# Editing a nanobody against a DUF2914 domain-containing protein

Our starting design is a 118-residue nanobody, modelled with all three CDR loops and part of its framework against a DUF2914 domain-containing protein from Acetobacteraceae. The structures and binding outcomes you will meet here all come from computation, not from measurement.

Here is the target: MQPKLRTARMTVYLADGEPSFTEECHVRLNPSTNGLEVIYTDHNGQEVAYQGAERGPGHWRLRCPQNGGEASLHAFPGSLIYEGWWVECGIEGMWRIAIDAESE

And here is the starting binder: QVQLQESGGGLVQPGGSLRLSCIASGRTDDLKAMGWFRQVPGKERTFVSGINLILGNTYYVNSVKGRFTISRDRAKNTVYLQMNSLKPEDTAVYYCAAVSDGRDWDYWGQGTQVTVSS

The two are predicted to dock like this:
Amino acid sequence: MQPKLRTARMTVYLADGEPSFTEECHVRLNPSTNGLEVIYTDHNGQEVAYQGAERGPGHWRLRCPQNGGEASLHAFPGSLIYEGWWVECGIEGMWRIAIDAESE
Amino acid sequence: QVQLQESGGGLVQPGGSLRLSCIASGRTDDLKAMGWFRQVPGKERTFVSGINLILGNTYYVNSVKGRFTISRDRAKNTVYLQMNSLKPEDTAVYYCAAVSDGRDWDYWGQGTQVTVSS
Repeated sequence: MQPKLRTARMTVYLADGEPSFTEECHVRLNPSTNGLEVIYTDHNGQEVAYQGAERGPGHWRLRCPQNGGEASLHAFPGSLIYEGWWVECGIEGMWRIAIDAESE
Repeated sequence: QVQLQESGGGLVQPGGSLRLSCIASGRTDDLKAMGWFRQVPGKERTFVSGINLILGNTYYVNSVKGRFTISRDRAKNTVYLQMNSLKPEDTAVYYCAAVSDGRDWDYWGQGTQVTVSS
């Protein structure tokens, strides 16, 4: 079964102390592989996708092959919140990713 | 505003070298990163290498690691990309880019052509 792509809000904290900002992203968790994917659209309208496997309980190390980006995200079991560090193209910071409650 | 001007592109044989330069002018005190992207016609512009101007860390896409080196001359507001062991797949227009706010690459040069061909 293909895991569902979930809409989320990503708060971006920059390491240089600039004000944080929040934007939309999408998250996919594949329970059969324990893989996590985080997808957002950059300023130029291009898709940026981070993906990787669980490295320990509630911990994912992600990579973005297109731009050499890396991230380390953590979540409690069953949580809709993923948090951790990222680095991308010479810019670094923290993410807080809150998956929207599913409505049907 | 920030203006970026690339130079150093050209035609080179496989295995050759080129050094690209990017001079930043204008309000350069607020820049926090500069870097190089490249674009092959019909494809998306992709990251090549970047340098964090505050921390000094350098970054490379895997396909260029060990062959390309990014560096800067702070006094001249200039960033360099030394490209060694060039391959035909490195053929592209190379763009210098910069970040001043957030994580957005808002400043771009006009590009310089690099062609690696026999």

Numbering runs sequentially along each chain, with no antibody scheme. In CDR1, the binder's K32 forms salt bridges with target D16 and E18 and lies against I91. The binder's N52 and Y59, in CDR2, meet the target loop around G90. From CDR3, R103 pairs with target E23 and rests on Y40 and W86, while D104 and D106 reach target H43.

Every edit is made in the binder, and each variant is compared with the best design so far, which we call the reference.

## V99I

The takeaway for V99I is that predicted binding improves. This CDR3 position leans on target I91 before and after, and isoleucine's extra carbon plausibly fills that hydrophobic contact better. Elsewhere, binder F47 picks up target G68 and binder D104 picks up D42, while binder N52 lets go of the G90 backbone. This variant becomes the reference.

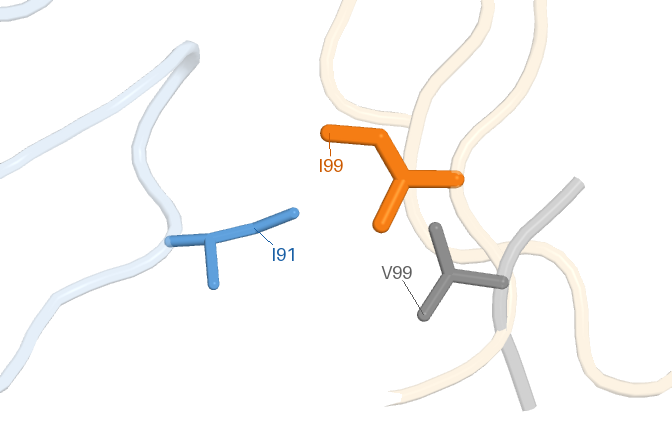
V99I beside target I91, with the old side chain in gray, the new one in orange and the target in blue. These views use one predicted model apiece and draw its polar contacts as dashes; the discussion ignores those that don't recur across predictions.

## N52F

Bearing N52F, the binder is predicted to bind far less strongly. In the reference, this CDR2 asparagine hydrogen-bonds to the backbone of target C89. Phenylalanine cannot make that bond and needs more room, which may be why the model finds no convincing way to seat the variant. We keep N52.

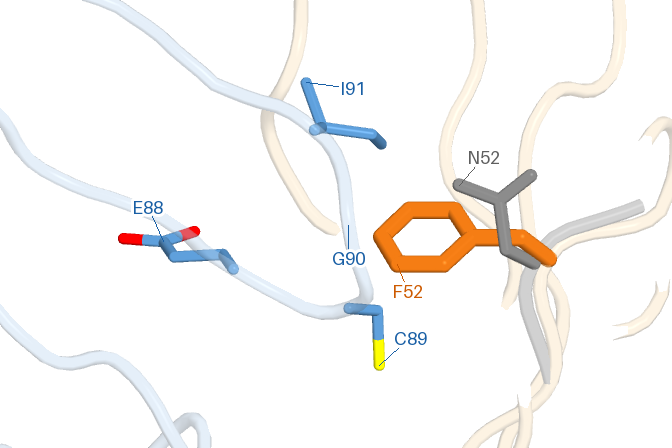
N52F laid onto the earlier design's pose, with target E88, C89, G90 and I91.

## S100D

For S100D, the computed result is essentially no change from the reference. The CDR3 serine only grazes target E18, and the aspartate makes no lasting contact, so there seems little here to gain or lose. The reference stands.

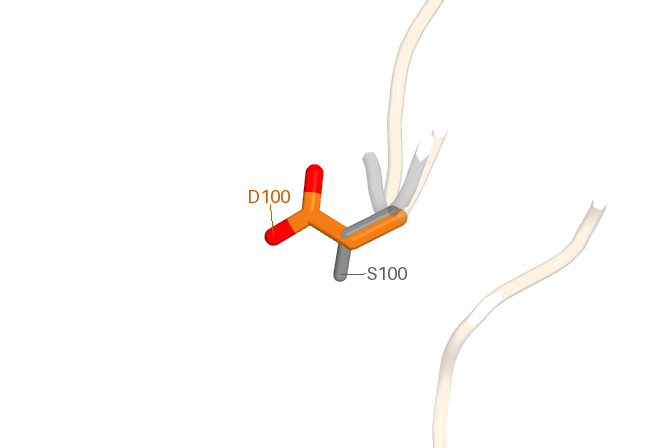
S100D, with no target residue near enough to be drawn.

## K32I + S100F

One would expect K32I + S100F to bind much more weakly than the reference. No reliable pose emerges. Isoleucine cannot replace the lysine's salt bridges to target D16 and E18, which makes K32I the natural suspect. But a bulky phenylalanine arrives at position 100 at the same time, so we cannot divide the blame. Neither edit is kept.

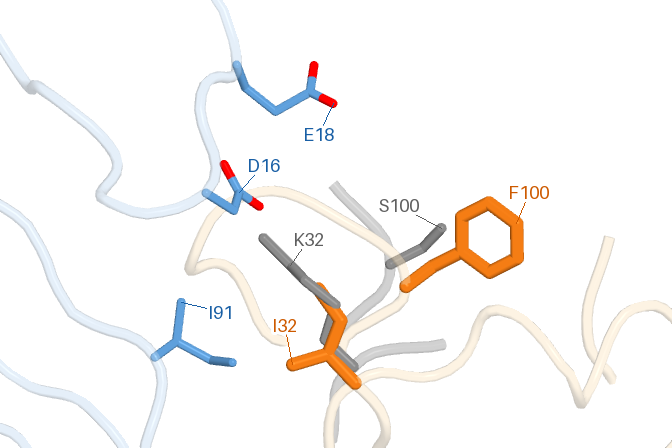
K32I + S100F, with target D16, E18 and I91.

## N52W

With N52W, the message is that predicted binding deteriorates sharply. The asparagine's bond to the target C89 backbone gives way to a large indole ring, and again the model cannot place the binder with confidence. As with phenylalanine, crowding against the target loop is a reasonable explanation. N52 stays.

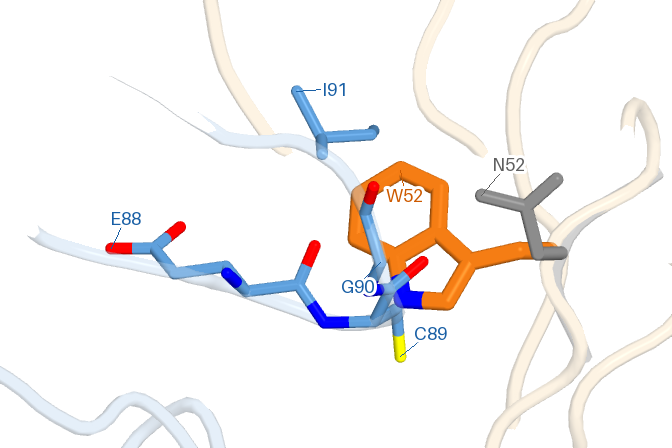
N52W superimposed on the earlier design's pose, with target E88, C89, G90 and I91.

## Y59S + D106N

Carrying Y59S + D106N, the binder is predicted to hold the target less strongly. The CDR2 tyrosine covers target C89 and G90, whereas the short serine hardly reaches C89. In CDR3, the aspartate's hydrogen bond to target H43 fades to a glancing touch with asparagine. Binder N52 gains contact with G90 and binder R103 gains a salt bridge to E88, but apparently these do not compensate. We set both edits aside.

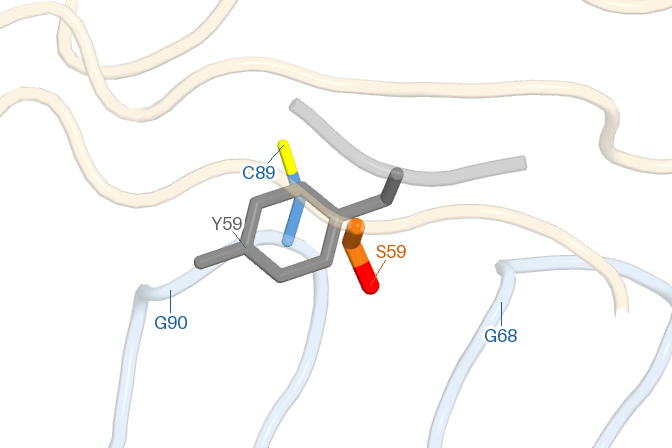
Y59S, with target G68, C89 and G90.

## D29F + D101S

Next is D29F + D101S, a predicted improvement on the reference. Position 29, in CDR1, has no steady contact with the target as either residue. In CDR3, D101 puts a negative charge close to target E18, while the neutral serine just brushes it. Binder R103 also settles against target E88. Relief of charge repulsion is an attractive explanation, although neither edit is tested alone. Both go into the new reference.

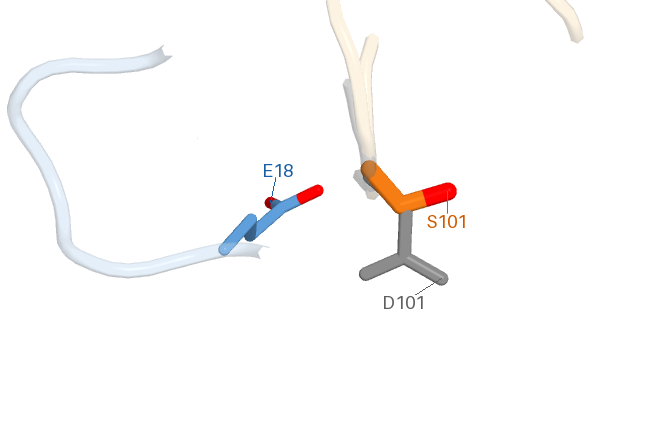
D101S beside target E18.

## N52R

We would expect the N52R variant to bind far more weakly. Arginine can donate hydrogen bonds, and the target has acidic residues nearby, yet the asparagine's bond to the C89 backbone gives way to no dependable pose at all. Polarity alone is evidently insufficient, and size may be the problem it shares with the aromatics. The reference is unchanged.

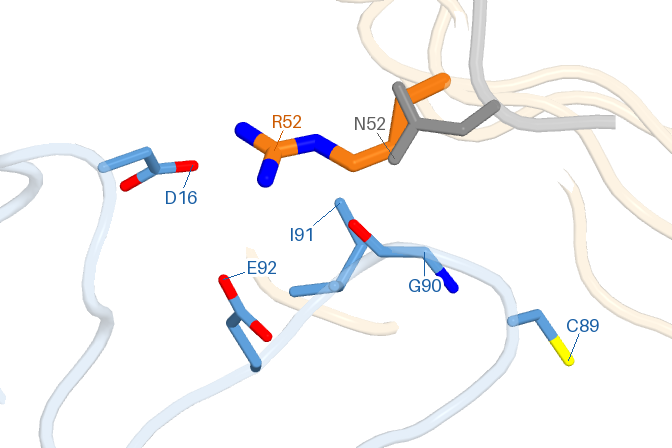
N52R, with target D16, C89, G90, I91 and E92.

## G102V + D104N

The upshot of G102V + D104N is a large drop in predicted binding. In the reference, G102 makes a backbone hydrogen bond to target E18, and D104 nestles against target D42 and H43, bonding to the histidine's side chain and backbone. The valine instead lies against H43, and the asparagine only skims its surroundings.

The binder's K32 also loses its salt bridge to E18, and its I99 leaves I91, despite new contacts with target N67 and N44 elsewhere. This looks like a rearranged CDR3, perhaps because valine cannot adopt glycine's backbone shape, though either edit could be responsible. We discard both.

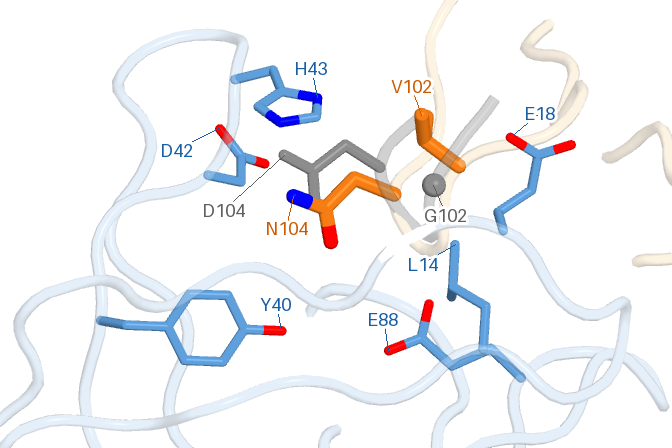
G102V + D104N, with target L14, E18, Y40, D42, H43 and E88.

## L55K + G56D

With L55K + G56D in CDR2, the binder is predicted to bind more strongly. Leucine makes only slight contact with target G90. Lysine hydrogen-bonds to that residue's backbone and forms a salt bridge with target E92, a good chemical match for this acidic edge. Position 56 stays clear of the target before and after. The lysine offers the visible explanation, but the gain belongs to the pair, which we carry forward.

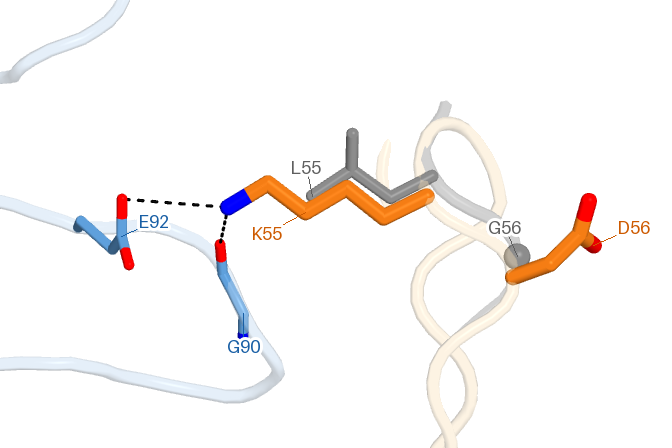
L55K + G56D, with target G90 and E92.

## A33P + D106N

For A33P + D106N, the model reports a large step back from the reference. The CDR1 alanine rests on target C89, whereas proline shifts to I91, and position 106 loses touch with target H43. Binder N52 trades its backbone partner from C89 to G90, and binder K55 loses its bond to G90. Proline's rigidity may disturb how the loops sit, but D106N has now featured in two predicted losses and could contribute. Neither is retained.

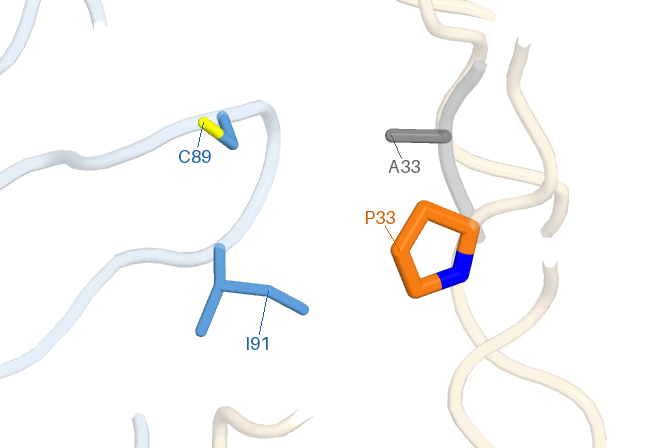
A33P, with target C89 and I91.

## N57E + S100P

One would expect N57E + S100P to bind more tightly than the reference. Neither position, in CDR2 and CDR3 respectively, has a steady target contact before or after, so the contacts do not explain this result. Proline might hold CDR3 in a useful shape, but that is conjecture. Both edits join the reference.

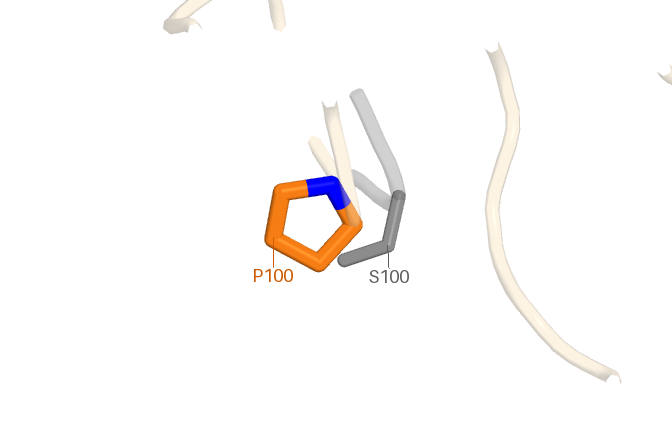
S100P, with no target residue close enough to appear.

## Y59W + S101N

The verdict on Y59W + S101N is that predicted binding falls a long way. Tryptophan keeps the tyrosine's contacts with target C89 and G90 and adds V87, while asparagine, like serine, only brushes target E18. Meanwhile, binder D104 loses its contact with target D42 and its bond to the H43 backbone. One of the larger side chains may be nudging CDR3 out of place. We keep Y59 and S101.

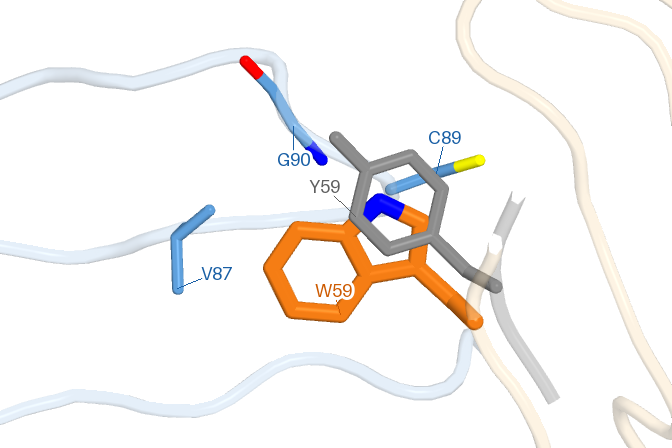
Y59W, with target V87, C89 and G90.

## G50H

Bearing G50H, the binder is expected to bind less strongly. This CDR2 glycine scarcely meets target C89, while histidine presses against both N67 and C89. In exchange, binder F47 moves its backbone hydrogen bond from target P65 to Q66, binder R103 leaves V12, and binder W105 leaves C89. Filling this space seems to displace useful neighbours, so G50 stays.

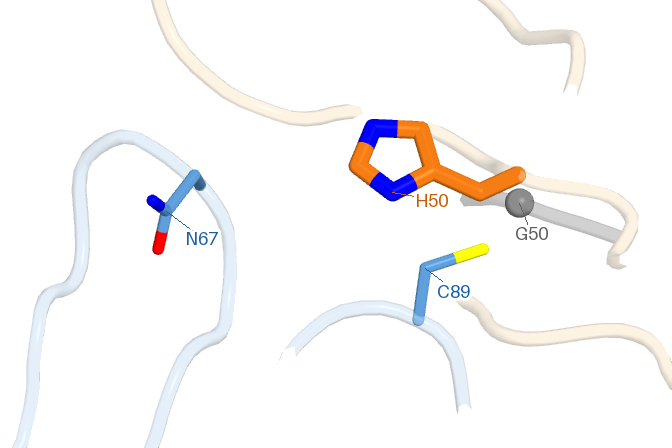
G50H, with target N67 and C89.

## G50P + N52D

Turning to G50P + N52D, we find a steep predicted decline from the reference. Proline sits against target C89. Aspartate matches asparagine in size but lacks its side-chain hydrogen-bond donor, and it rests on G90 without the bond to C89. Binder F47 and K55 lose their bonds to the target backbone, and binder I99 leaves I91. Added bulk at 50 and altered chemistry at 52 are both plausible causes. Neither edit is kept.

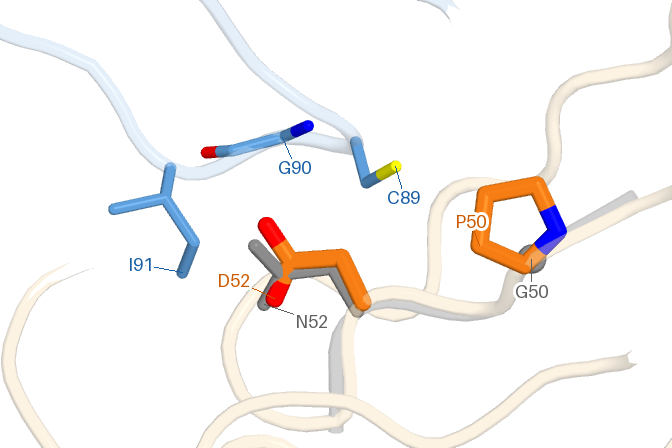
G50P + N52D, with target C89, G90 and I91.

## K55Y + I99L

We would expect K55Y + I99L to bind about as tightly as the reference. Tyrosine gives up the lysine's links to target G90 and E92, and leucine only grazes target I91. The contacts do not explain why this costs so little, and they should make us cautious about calling K55 or I99 essential. The reference stands.

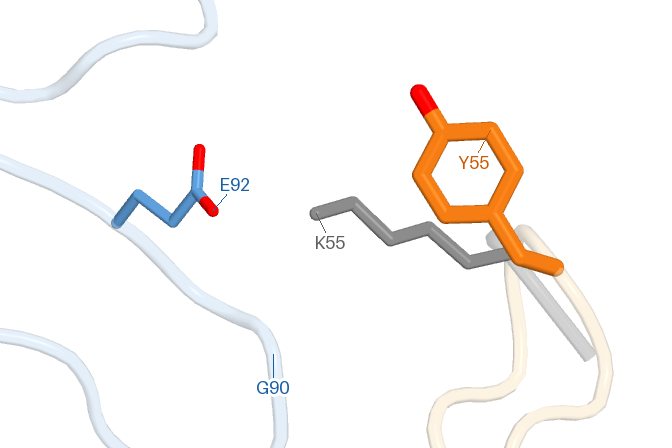
K55Y, with target G90 and E92.

## What this target wants from a binder

The best design overall carries D29F + L55K + G56D + N57E + V99I + S100P + D101S. It is predicted to bind far better than the starting design, and its interface is modelled with confidence.

Its sequence is: QVQLQESGGGLVQPGGSLRLSCIASGRTFDLKAMGWFRQVPGKERTFVSGINLIKDETYYVNSVKGRFTISRDRAKNTVYLQMNSLKPEDTAVYYCAAIPSGRDWDYWGQGTQVTVSS

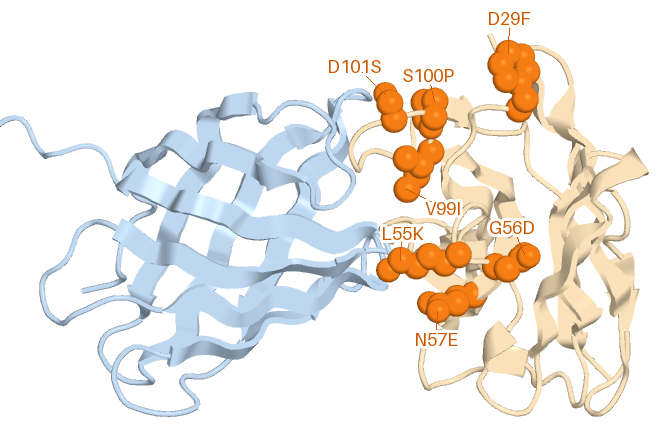
The final complex, with the target in pale blue, the binder in pale orange and the side chains that differ from the start as orange spheres.

The predictions favor a binder that meets the target's acidic residues with positive charge: K32 against D16 and E18, R103 against E23 and, less critically, K55 against E92. They favor a small, neutral residue at binder position 101, near target E18, though that evidence comes from paired edits.

Around the target loop from C89 to I91, they favor a close fit. That means glycine at binder position 50, a compact hydrogen-bonding asparagine at 52, tyrosine at 59 and a branched hydrophobic residue at 99, where isoleucine does better than valine. The rest of CDR3 anchors the binder through G102 at target E18, R103 on Y40 and W86, W105 on C89, and the aspartates D104 and D106 at H43. The binder's framework residues E44, T46 and F47 add contacts along target P65 to G68.

Above all, the predictions argue against large side chains at binder position 52. They also discourage bulk at 50 and, less directly, edits that disturb K32, G102 or the aspartates facing target H43. A new contact at one position is not enough, so always check what happens to the rest of the modelled interface.